The binder covered a helical face of a small hydrophilic protein from an unclassified Streptomyces. This surface is rich in arginine, with leucines and an isoleucine lying among the charged side chains.

Target sequence: MTMGDEAAQQRKESEQRLLKAEHEVLGRENDLKDALRGDDPEAITRFRERLGEARRGLRNARGALER

The starting design, a 91-residue minibinder, met it through its second and third helices: SKEELKKKFKEIAEEYKKKNPKSPLFQVIVEMMLDVLEQGVDEDMSYEEVEEAMDEVINDLAEIIAAKGDPKVEENIKELKEKFLEIVKNQ

A model of the two together, with the target as the first chain:
């Protein structure tokens, strides 16, 4: 594996992490919306925390590609 | 200092939570706004980046905000956003 091949693989992996982070945010947003519609306090707390984590992960993944 | 700024945001968030103690939706929005602000402080995000991230929080929940139809919750969301952004603008 050459140096150019390693850089290309690292960029591909970073792009895959970004896509995964985007899907996590969408999934957790839907989970939170469902919990809010159902007025389920435990689910609301759980998915609020998970959505916060997912959004932080998305920001980190975006930053990694831009820097 | 970043610690003082985060403490100021947390104090304001707690004040606004007391205005709507029975609204789980408002509590969620306040906590998510606070997460944006704390990350913004840690990462030195620009005013525009913070404003966009806070608008994303509100827009993600816009359908539920409208469906609940509580004008007090809607007013307090607007007031809190403006108060947070004014602090960010002045930093």

All structures were modelled, and every gain or loss in binding is a prediction rather than a measurement. Each round changed the best design so far, called the parent. The residues being changed always belong to the binder.

## Round 1: V28W + E56D

With V28W + E56D, predicted affinity decreased. In the parent's second helix, V28 rested against the target's R48, while E56 in the third formed a salt bridge with the target's R55. The variant could not be placed reliably. Tryptophan may have been too bulky, or aspartate too short.

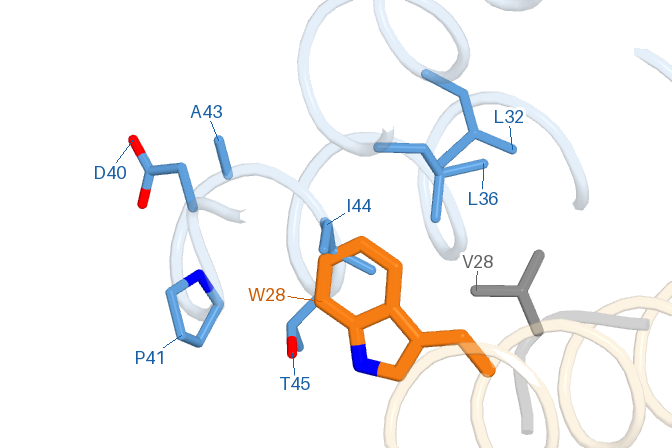
V28W, with the variant overlaid on the parent's pose near target L36 and I44, shows the old side chain in gray, the new in orange and target residues in blue. Here and below, any dashes link polar atoms that lie close in one sampled model; only those that persist from model to model count as bonds in the text.

## Round 2: D60E + K68G

D60E + K68G left predicted affinity about level, so the parent stayed. In the third helix, D60 sat near the target's like-charged E29, and K68 only grazed target L36 and D39. Glutamate retained the negative charge, but the variant's placement was too uncertain to read its contacts.

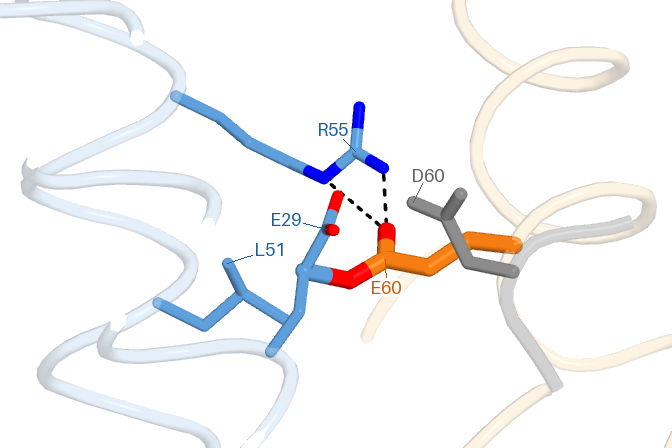
D60E is shown with target E29, L51 and R55.

## Round 3: E31D + K68E

Predicted affinity held steady with E31D + K68E, and neither was kept. The second helix's E31 had leaned on target R48, and aspartate preserved its charge on a shorter side chain. No dependable pose emerged.

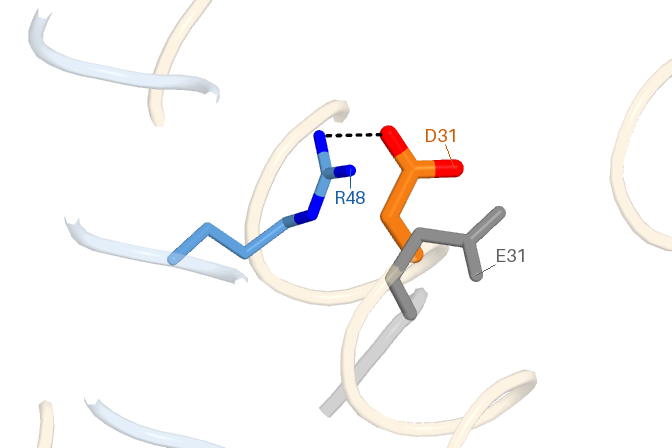
E31D appears beside target R48.

## Round 4: K68R

K68R alone made no appreciable difference to predicted affinity and was set aside. Arginine did add a hydrogen bond to the backbone of target L36. With glycine and glutamate also appearing in neutral variants, this position seemed to matter little.

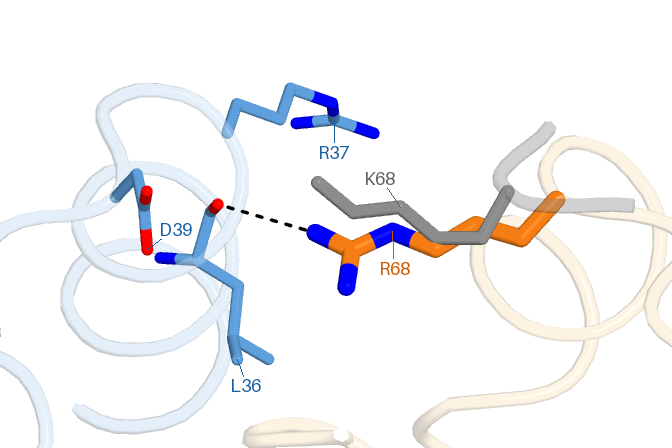
K68R is drawn with target L36, R37 and D39.

## Round 5: L25M + Q39N

L25M + Q39N decreased predicted affinity. Along the second helix, L25 had only brushed target L36, whereas Q39 lay against target R56 and R59 and hydrogen-bonded to the latter. Asparagine might not reach as far, but the variant's pose was too uncertain to tell.

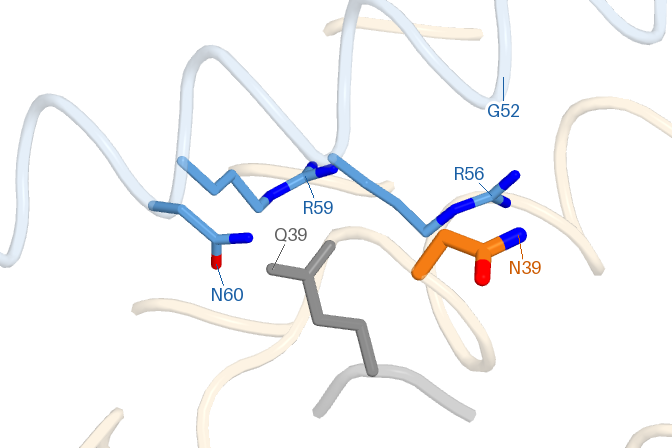
Q39N is overlaid on the parent's pose near target R56, R59 and N60.

## Round 6: E43Y + L61A

A decrease in predicted affinity followed E43Y + L61A. E43, in the second helix, had slight contact with target N60, as did the third helix's L61 with target L32, K33 and L36. Those weak contacts do not explain the loss, and the variant had no reliable placement.

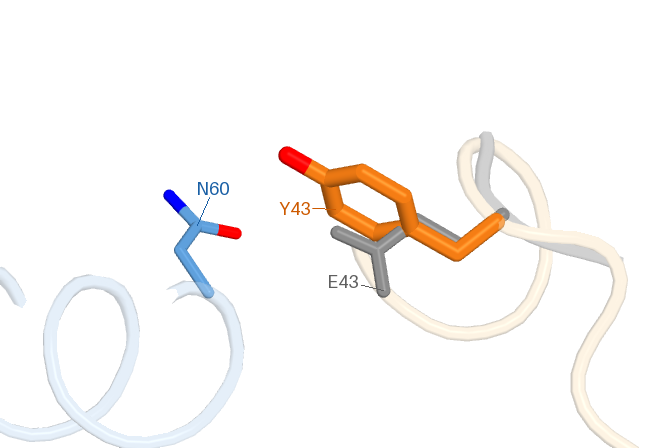
E43Y is overlaid on the parent's pose beside target N60.

## Round 7: E43Q

E43Q increased predicted affinity and became the parent. Where glutamate had merely skimmed target N60, glutamine formed a hydrogen bond with it. An amide can both donate and accept hydrogen bonds, which probably made it the better partner for asparagine.

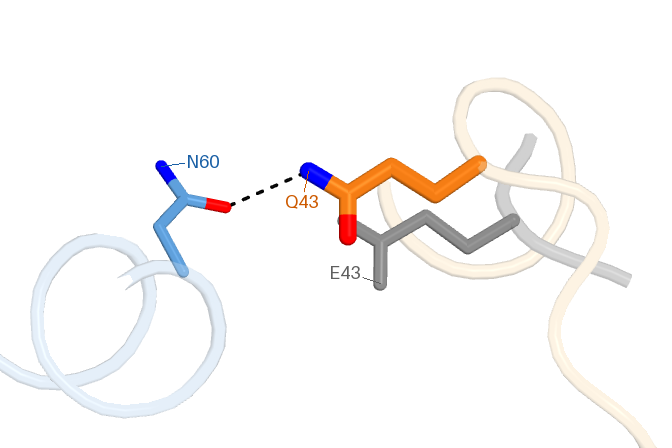
E43Q is shown next to target N60.

## Round 8: P24F + E56T

Predicted affinity decreased with P24F + E56T. P24, early in the second helix, had lightly touched target L36, D39 and I44, while E56 bridged to target R55 and R62. Threonine cannot form salt bridges, and phenylalanine adds considerable bulk. Without a trustworthy pose, either could have been responsible.

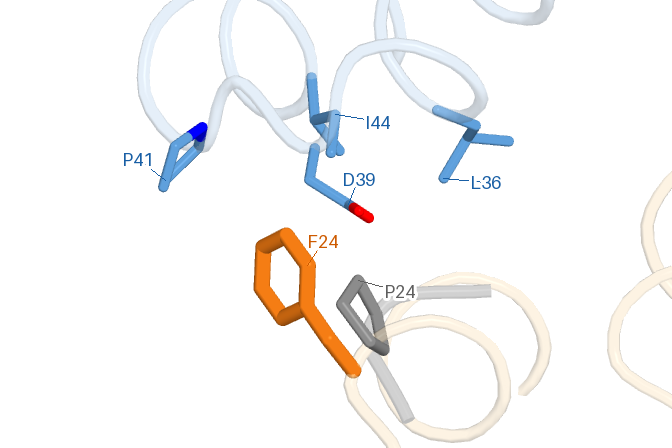
P24F appears among target L36, D39, P41 and I44.

## Round 9: M33F + Q43E

M33F + Q43E brought a decrease in predicted affinity. Position 33, in the second helix, had no lasting contact with the target as either residue. Restoring glutamate at 43 removed the hydrogen bond to target N60, so undoing round 7 was the likelier cause.

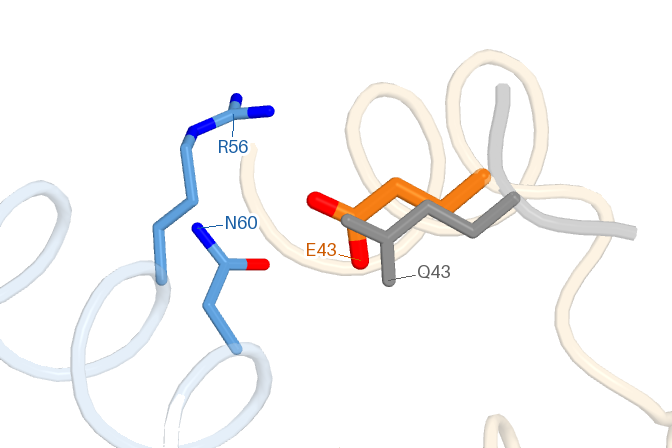
Q43E is drawn with target R56 and N60.

## Round 10: D60N + I64F

For D60N + I64F, predicted affinity increased, and both were carried forward. In this parent D60 bridged to target R55 but still sat close to target E29. Asparagine gave up the bridge and replaced the like-charge pairing with a hydrogen bond to E29.

One turn along the helix, phenylalanine kept isoleucine's contacts with target K33 and L36 and also reached R37. Relieved repulsion and broader packing were both plausible contributors.

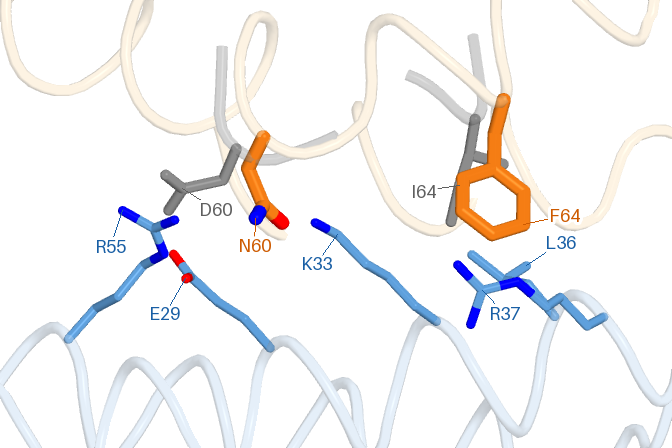
D60N and I64F are shown with target E29, K33, L36, R37 and R55.

## Round 11: L25P + D35H

L25P + D35H decreased predicted affinity. D35, midway along the second helix, had formed salt bridges with target R56 and R59, whereas histidine only grazed target R48. The binder's Q39 also lost its hydrogen bond to target R59. Losing an acid among arginines was probably costly, though proline, which kept leucine's faint contact with target L36, may also have strained the helix.

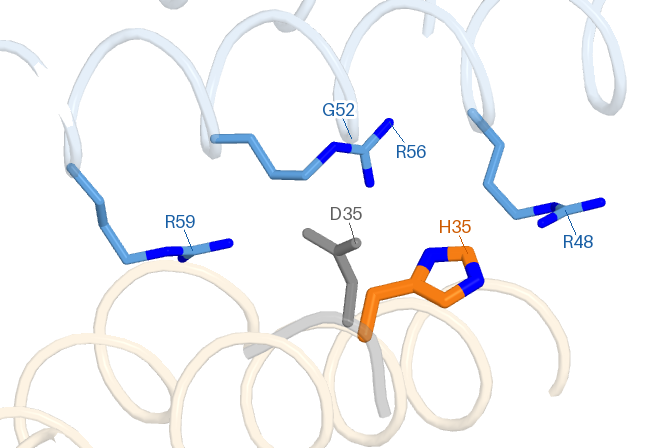
D35H appears with target R48, R56 and R59.

## Round 12: Q43E + F64D

Combining Q43E + F64D led to a decrease in predicted affinity. The hydrogen bond to target N60 disappeared again, and aspartate at 64 kept only a trace of contact with target K33 in place of the ring's broad packing. The binder's E63 also lost its salt bridge to target R37. New contacts from binder V28 to target L32 and binder L61 to target K33 apparently did not compensate.

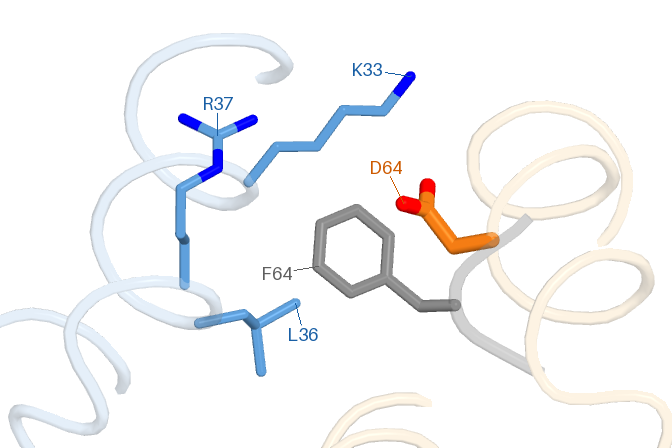
F64D is drawn beside target K33, L36 and R37.

## Round 13: M33F + Q39M

Predicted affinity increased sharply with M33F + Q39M, which became the parent. Methionine gave up glutamine's hydrogen bond to target R59 and settled against target R55 and R56, whose long aliphatic stems can suit a flexible nonpolar chain.

Neighbouring contacts shifted too. Binder V28 moved from target R48 to I44, binder M32 moved from target L51 to L32, and binder D35 gained a bridge to target R48. The bridge from binder E56 to target R55 was lost. F33 still had no steady contact but could have acted through the binder's fold, so the gain belonged to the pair.

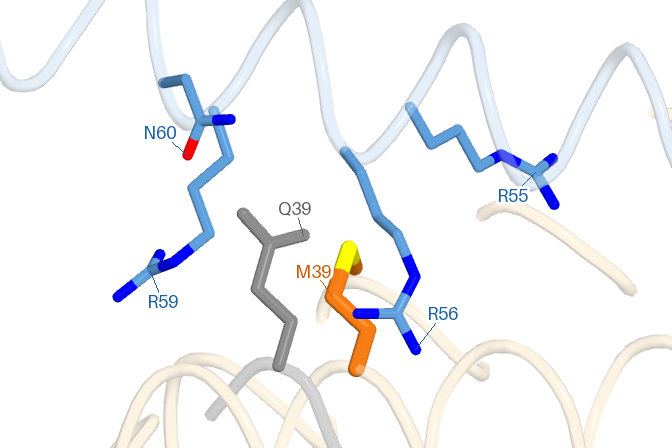
Q39M is shown with target R55, R56, R59 and N60.

## Round 14: D35L + E63R

D35L + E63R caused a large decrease in predicted affinity. D35 and the third helix's E63 had formed salt bridges with target R48 and R37, respectively. Leucine removed one negative charge and arginine reversed the other, which plausibly explains why no credible pose was found.

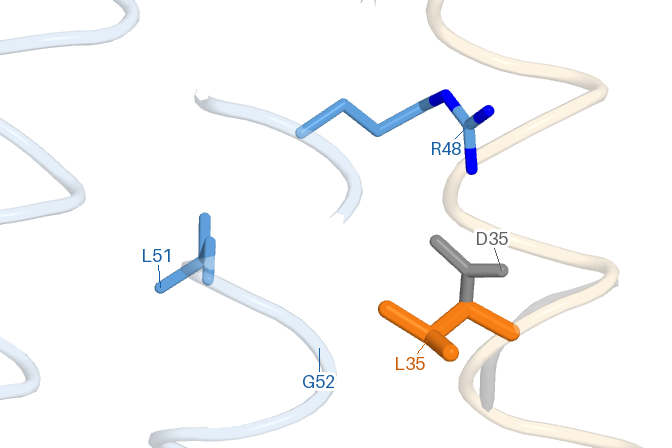
D35L is overlaid on the parent's pose near target R48, L51 and G52.

## Round 15: P24Q + N76D

P24Q + N76D increased predicted affinity, and both were kept. Proline no longer had a steady target contact in this parent, but the longer glutamine lay against target I44, which binder V28 ceased to touch. Position 76, in the fourth helix, had no lasting contact before or after. Glutamine's reach may have helped, as might extra negative charge facing an arginine-rich surface.

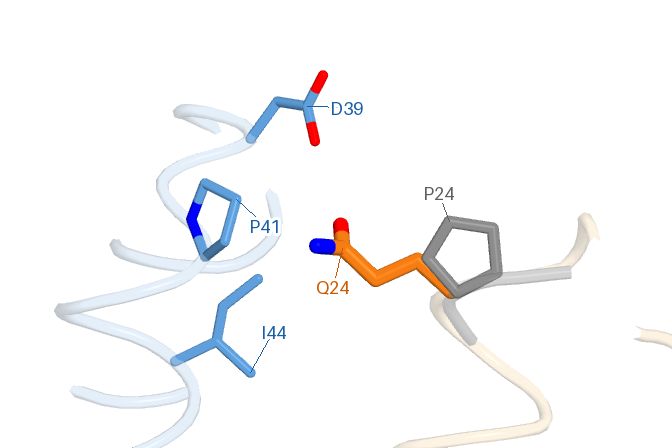
P24Q appears with target D39, P41 and I44.

## Round 16: E31M + M39V

With E31M + M39V, predicted affinity decreased steeply. Methionine at 31 still touched target R48 but lacked glutamate's complementary charge. The short, branched valine contacted target R56 and R59 rather than R55 and R56.

Binder V28, M32 and D35 returned to their starting partners, target R48, L51 and R56. This suggested that the arrangement reached in round 13 had come undone.

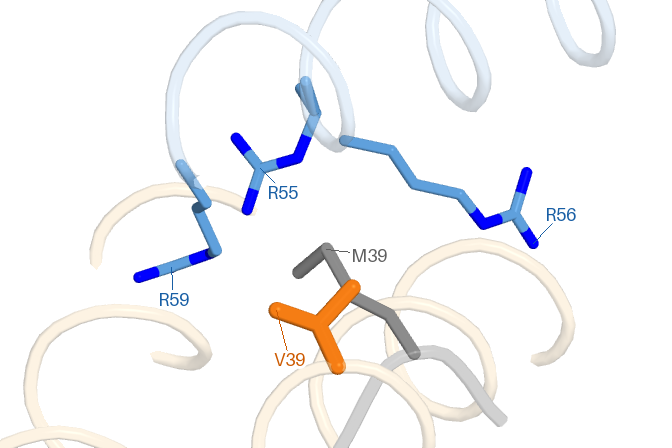
M39V is drawn with target R55, R56 and R59.

## Round 17: D42Q + M45Q

D42Q + M45Q produced a large decrease in predicted affinity. D42, late in the second helix, had bridged to target R56, and glutamine made no steady contact there. In the following loop, glutamine at 45 still rested on target R59 as methionine had, but binder M39 lost touch with target R55. The missing charge was a likely cause, though it was not tested alone.

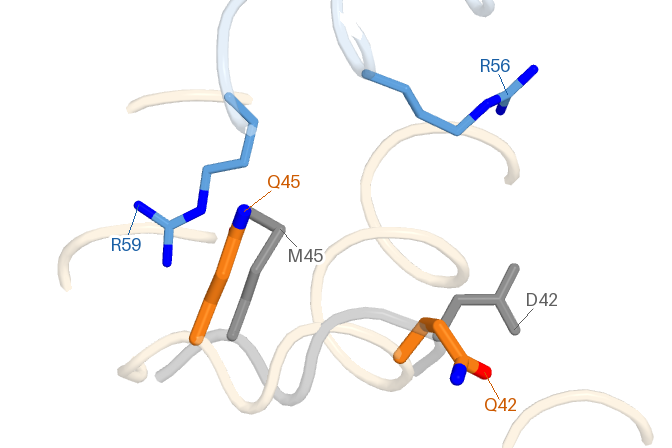
M45Q and D42Q are shown with target R56 and R59.

## What the target wants

The best design came from round 15 and carried E43Q + D60N + I64F + M33F + Q39M + P24Q + N76D. Its modelled interface was confident and its predicted affinity far above that of the start.

Final sequence: SKEELKKKFKEIAEEYKKKNPKSQLFQVIVEMFLDVLEMGVDQDMSYEEVEEAMDEVINNLAEFIAAKGDPKVEEDIKELKEKFLEIVKNQ

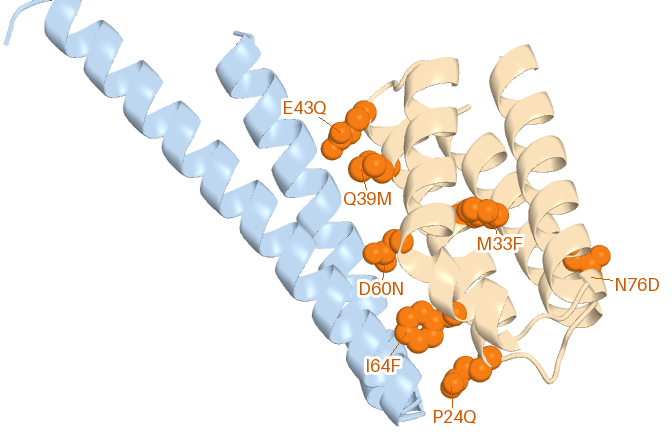
The final complex shows the target in pale blue, the binder in pale orange and the side chains that differ from the start as orange spheres.

The predictions favored acids facing the target's arginines. Binder D35, D42, E49 and E63 bridged to target R48, R56, R59 and R37, respectively, and binder E31 also lay against R48.

Among these charges, they favored long or broad nonpolar side chains: binder M39 on target R55 and R56, and binder F64 across target K33, L36 and R37. Binder M32 covered target L32 and R48, and binder M45 met target R59.

Neutral amides suited binder positions 24, 43 and 60. Q24 met target I44, N60 met target E29, and Q43 ended up hydrogen-bonded to target R59. Only the benefit of Q43 was shown in isolation.

Although they came from paired changes, the predicted losses argued against removing the binder's acids at 35, 42, 56 or 63, shortening its side chain at 39, putting an acid at 43 or 64, and placing large aromatics at 24 or 28.